# Fitting a helical minibinder to a bacterial response regulator

A phenylalanine sits on one helix of this bacterial response regulator, part of a hydrophobic patch bordered by lysines and loops. Facing it is a 67-residue minibinder that meets the target with two helices. Every structure and binding verdict here is computed, not measured.

Target sequence: MKTILIISKLTKNVELMADFLQKQGYNTIKAYSYKDLDKILIDPHFDIAFLDIAGYDKNIWDYCKKLKLLNKPFYVLSSCNNPKIKEESLTRGAKGVIVKPIVIKEFLAIIQSLLR

Starting binder: NNLSPKEQRKIRERILGKEYQAEIRKLKRQLKKSKSKKEKKKILQQLKDLVNGYLFLLLVIKHDNAQ

The predicted pose of the binder on its target:
Amino acid sequence: MKTILIISKLTKNVELMADFLQKQGYNTIKAYSYKDLDKILIDPHFDIAFLDIAGYDKNIWDYCKKLKLLNKPFYVLSSCNNPKIKEESLTRGAKGVIVKPIVIKEFLAIIQSLLR
Amino acid sequence: NNLSPKEQRKIRERILGKEYQAEIRKLKRQLKKSKSKKEKKKILQQLKDLVNGYLFLLLVIKHDNAQ
Repeated sequence: MKTILIISKLTKNVELMADFLQKQGYNTIKAYSYKDLDKILIDPHFDIAFLDIAGYDKNIWDYCKKLKLLNKPFYVLSSCNNPKIKEESLTRGAKGVIVKPIVIKEFLAIIQSLLR
Repeated sequence: NNLSPKEQRKIRERILGKEYQAEIRKLKRQLKKSKSKKEKKKILQQLKDLVNGYLFLLLVIKHDNAQ
């Protein structure tokens, strides 16, 4: 059973995404703060990650680099279609960016692609 | 506790929908009371993120109903 790390400061959105992914047959790990991330990344037990950058500062990009170095494929979620965010995400090792609101079909297809 | 998994999901989704709507209303009230451009911008960003979460919930509900 594959495990998905969900990274976001928005508690309600994390719970919603985790519930949906669990119904799809995935385990989930939730991270809200950099402290949560630091603990998880010491001994990472997940296959892929989704990072919602809303509410984080520039330090979030260092965590993207850590995910890449750990060989953990990930996607960034963004509230706006900003070319600078997309460029930064890809440069820091993200496999791509989803602009919210999330489309279910696209989301499920991306998960399958990341798990290959 | 004899509710099917489908019935349990519908209840959770209904409760979560009400929670999103209540929080959106709360943030709209805070926006009306805000006095600075910096505070307004922060509240507007929070509203945008919350509305995007609610829209995702509506899409999840549509997906569950089609299953």

In the starting model, binder F56 on the second helix nestles among target L16, F20, I102, I104 and F107. The first helix lies along target K12, L16, D19 and K23. All mutations are in the binder, and each design is compared with the working design, the highest ranked so far.

## The target's helix and neighboring loops

What happens when V60P and D64E alter the end of the second helix? The design ranks far lower. Beforehand, V60 rests against target F20 and D64 forms a salt bridge with target K23; afterward, the binder cannot be placed reliably. Glutamate keeps the charge while proline disrupts helices, so V60P is the likelier culprit, though neither is tested alone.

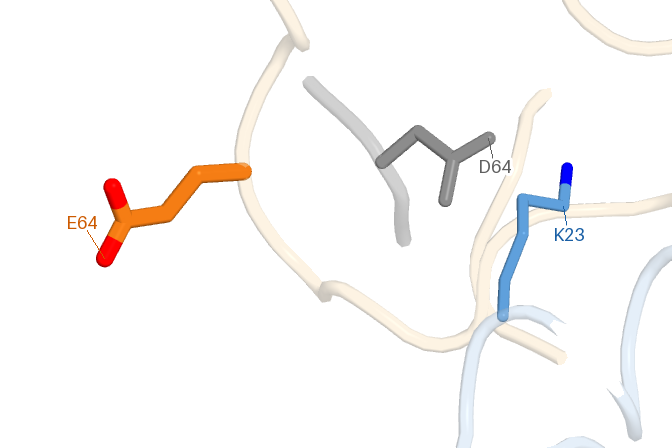
D64E near target K23, overlaid on the earlier pose, with the old side chain gray, the new one orange and the target blue. In every panel, a dashed line is a polar contact in that particular model; the description keeps to bonds found in a majority of the models.

How does Y20D fare on the first helix? Predicted affinity falls sharply. The tyrosine lies against target K12 and L16 and hydrogen-bonds to target N13, whereas the aspartate version has no dependable pose. Aspartate is probably too short and polar to fill that space.

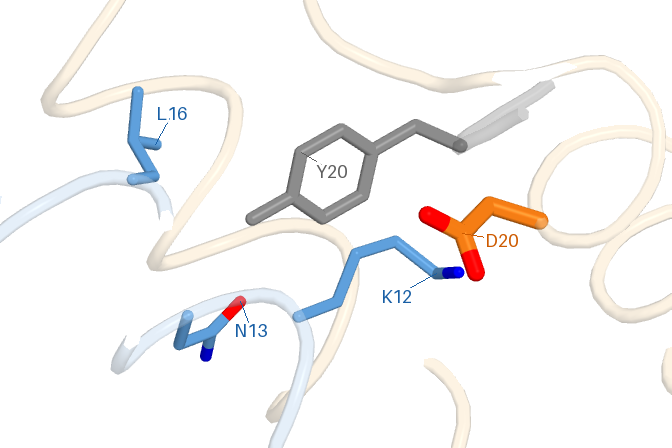
Y20D laid onto the earlier pose, with target K12, N13 and L16.

What about D49L, in the second helix? It is predicted to be very harmful. D49 touches target L10, makes a backbone hydrogen bond with target N13 and pairs with the charge of target K100. With leucine, the binding arrangement becomes uncertain, plausibly because a hydrocarbon cannot replace that salt bridge.

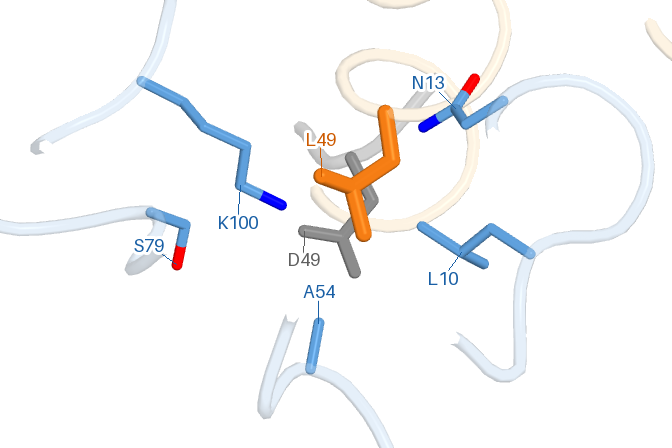
D49L laid onto the earlier pose, among target L10, N13, A54, S79 and K100.

Can a neutral polar side chain, Y20Q, stand in for the tyrosine? This design is expected to be a much weaker binder, and no convincing complex emerges. Glutamine can form hydrogen bonds, but it presumably lacks the broad surface that the ring offers target K12 and L16.

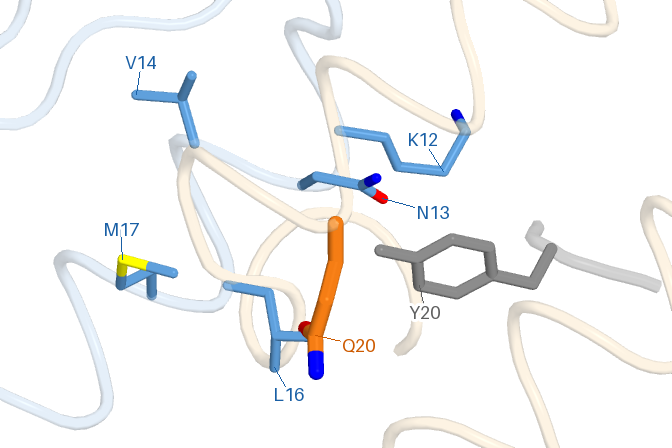
Y20Q on the earlier pose, beside target K12, N13, V14, L16 and M17.

What if the ring stays, as in Y20F? The design ranks far lower, and its placement is unreliable. Phenylalanine lacks only the hydroxyl, which suggests that the hydrogen bond to target N13 matters alongside the packing.

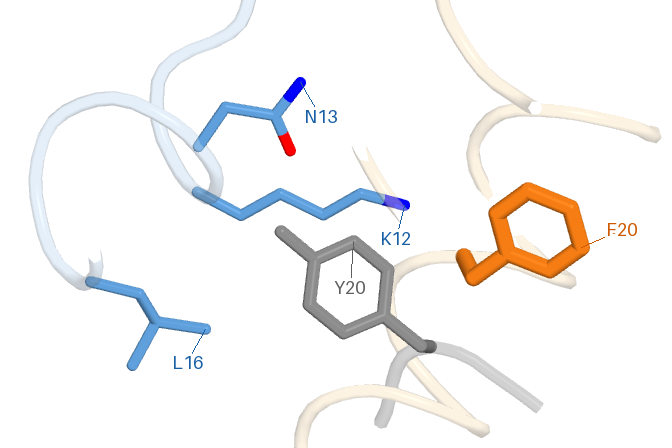
Y20F with target K12, N13 and L16.

How do L50D and D64M combine in the second helix? Together they are predicted to be very harmful. L50 only grazes target K12, while D64 pairs with target K23, and the mutated binder has no trustworthy pose. Losing the salt bridge could be responsible, as could aspartate's poor fit to helices.

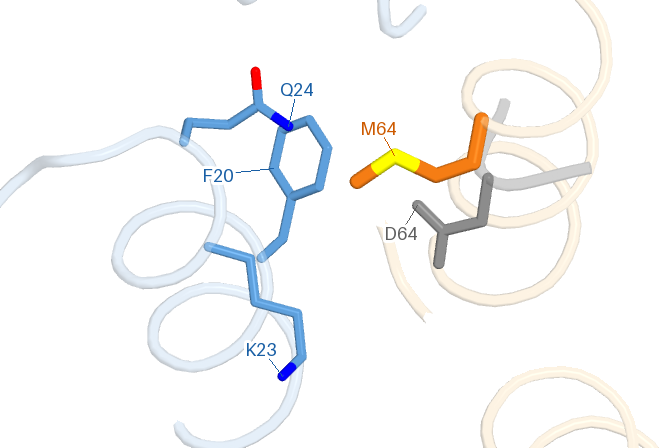
D64M near target F20, K23 and Q24.

## The backbone around target I104, and the N13 contact

What does L59Q do late in the second helix? Predicted affinity rises, and this becomes the working design. Leucine merely brushes target I102 and I104, whereas glutamine hydrogen-bonds to the backbone of both and leans on I104. Even hydrophobic residues have polar backbone groups, and an amide, both donor and acceptor, seems well matched to them.

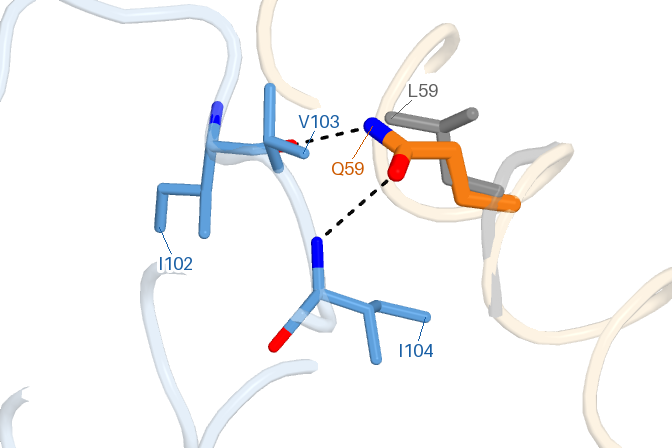
L59Q beside target I102, V103 and I104.

With Q59 in place, how does Y20F fare? It ranks far lower, so tyrosine stays. The phenylalanine holds no consistent contact with the target. Binder R9 also stops packing against target K23, and binder L16 leaves target K12 and L16. Binder D49 and F56 gain contacts with target L10 and M17, respectively, but the losses suggest that the hydroxyl helps seat the first helix.

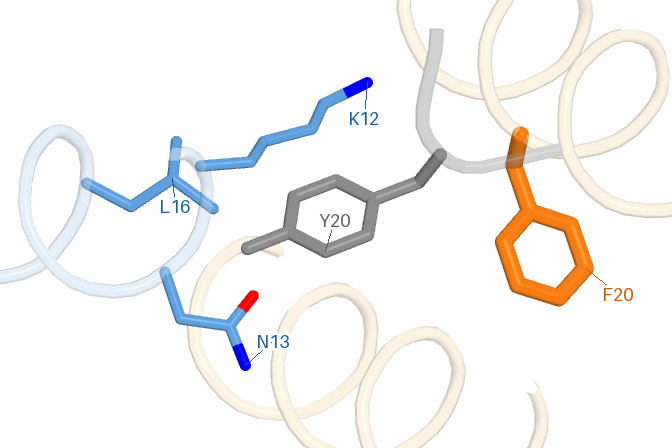
Y20F shown against target K12, N13 and L16.

Does adding a charge through Q59E matter? Predicted affinity hardly moves, and Q59 is retained. Glutamate keeps the packing and backbone hydrogen bond at target I104 but loses the bond to target I102, as might be expected of a side chain that cannot donate one. A new contact between binder V60 and target I104 may compensate.

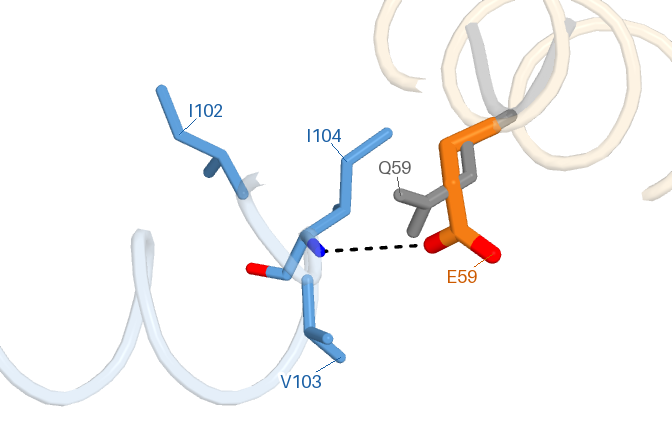
Q59E next to target I102, V103 and I104.

## Around the rim of the site

What comes of Q45H, earlier in the second helix? It is predicted to be harmless, with no gain to carry forward. Glutamine hydrogen-bonds to target S79 and histidine finds no lasting partner, so that bond appears to contribute little.

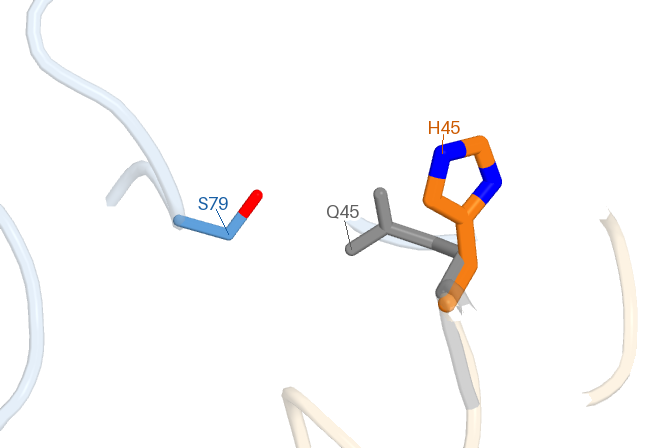
Q45H near target S79.

And Y20F paired with H63E? The result is expected to be a far weaker binder. In the working design, Y20 engages target K12, N13 and L16, and H63 lies against target F20 and I104. The variant cannot be positioned with confidence. Given its behavior alone, Y20F could explain the whole drop.

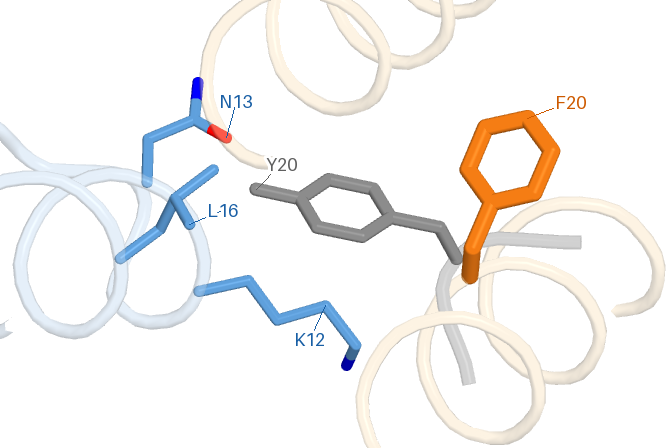
Y20F superimposed on the earlier pose, with target K12, N13 and L16.

What follows when E13L and E19G remove two acids from the first helix? The pair is predicted to be helpful, and both join the working design. E13, paired with target K23 at the start, has no stable partner by this stage; leucine there lightly touches target L16 and D19. Binder position 19 skims target K12 before and after, while binder R9 gains a salt bridge to target D19. Less negative charge nearby may favor that pairing, but neither mutation can be credited separately.

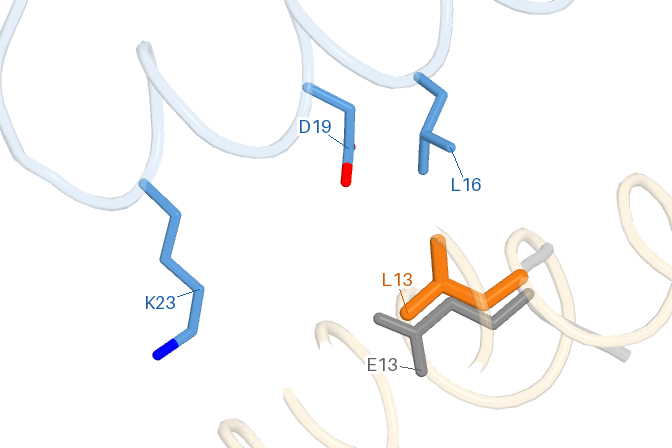
E13L facing target L16, D19 and K23.

## Along the binder's second helix

Does the change of branching in L47I register? The design ranks about level, and leucine stays. Neither side chain keeps contact with the target, consistent with an exchange of similar residues outside the interface.

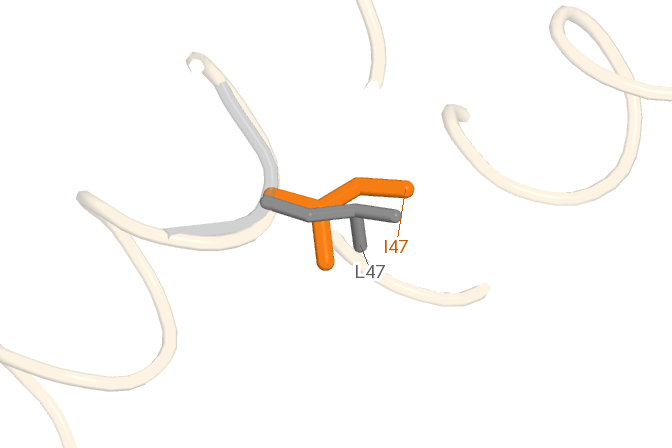
L47I, with no target residue close enough to draw.

What does H63E do by itself? Predicted affinity is essentially unchanged, so histidine remains. Both side chains rest on target I104, suggesting that this spot near the helix end tolerates different chemistry. That also points to Y20F as the problem in the earlier pair.

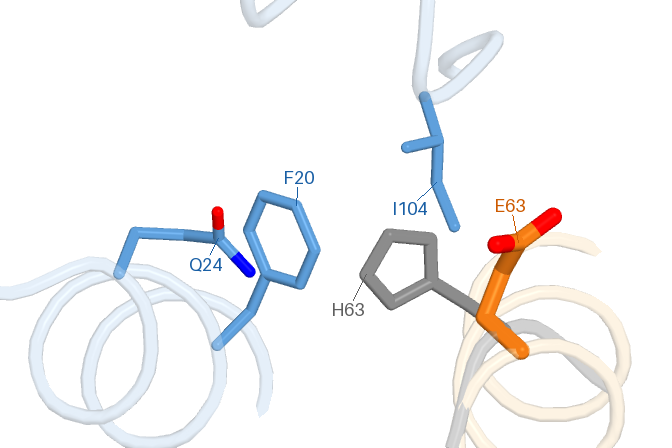
H63E among target F20, Q24 and I104.

Is anything different when L55A shortens a side chain? The mutation is predicted to be harmless, though it is not kept. Alanine still reaches target P101, so leucine's extra bulk appears unnecessary.

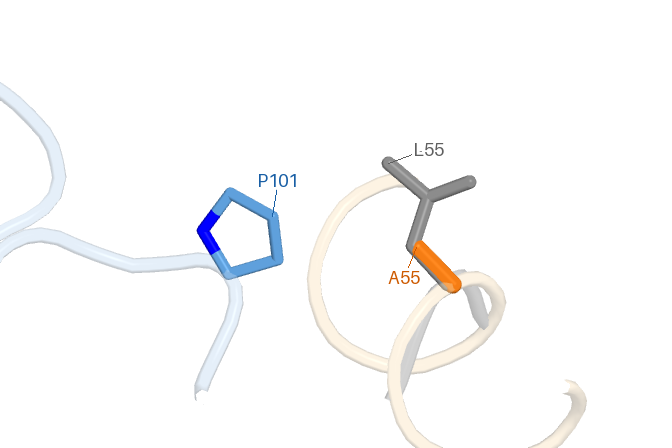
L55A against target P101.

How does a switch from hydrocarbon to acid, L50E, turn out? This is expected to be a stronger binder, and it becomes the working design. Leucine, which now rests on target L10, gives way to a glutamate that forms a salt bridge with target K12. Binder V60 also picks up target L16, and binder H63 picks up target F20. Charge pairing is a plausible reason for the gain. Glutamate reaches farther and suits helices better than the aspartate of L50D, although D64M clouds that comparison.

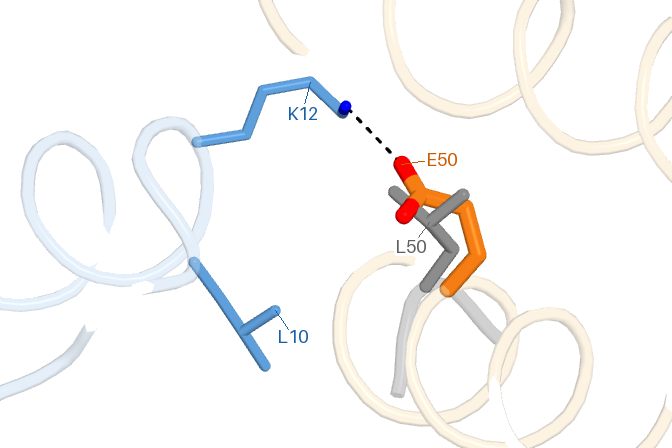
L50E with target L10 and K12.

What is the effect of Q45E together with R29K on the first helix? The ranking holds about steady, and neither is adopted. Binder position 29 has no persistent target contact with either side chain. Glutamate at 45 gives up the hydrogen bond to target S79, which again looks dispensable.

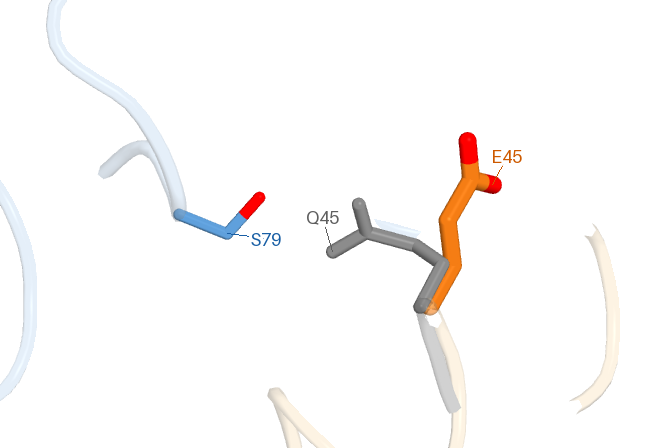
Q45E near target S79.

## The whole interface

The best design of the series carries E13L, E19G, L50E and L59Q. It ranks far higher than the start, and its interface is predicted with confidence.

Final binder: NNLSPKEQRKIRLRILGKGYQAEIRKLKRQLKKSKSKKEKKKILQQLKDEVNGYLFLLQVIKHDNAQ

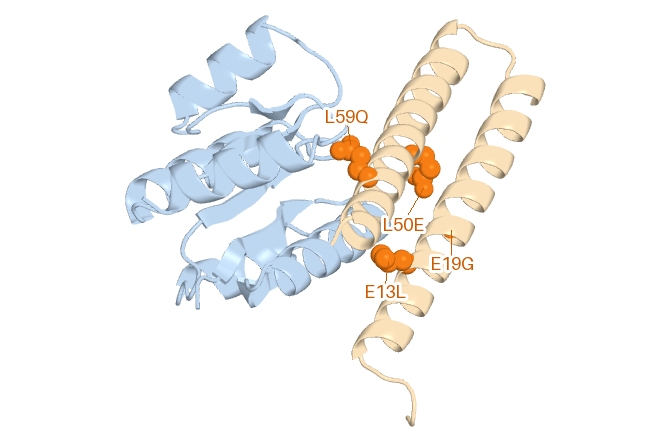
The final complex, with the target pale blue, the binder pale orange and side chains that differ from the start as orange spheres.

The predictions favor a hydrophobic center ringed by well-matched polar groups. Binder F56, L57 and V60 cover the patch around target L16 and F20, though none is varied alone. Binder position 20 calls for tyrosine, with a ring for target K12 and L16 and a hydroxyl for target N13. Position 59 does best with glutamine or glutamate, which reach the target backbone at I104.

Around that center, the models favor acids at binder positions 49 and 50, opposite target K100 and K12, while binder R9 and R12 pair with target D19. They also prefer leucine and glycine, taken together, over the acids at binder positions 13 and 19. Positions 29, 45, 47, 55 and 63 tolerate the substitutions tried. The changes to avoid are replacing binder Y20, even with phenylalanine, trading D49 for a hydrophobic residue and, probably, putting proline in the second helix.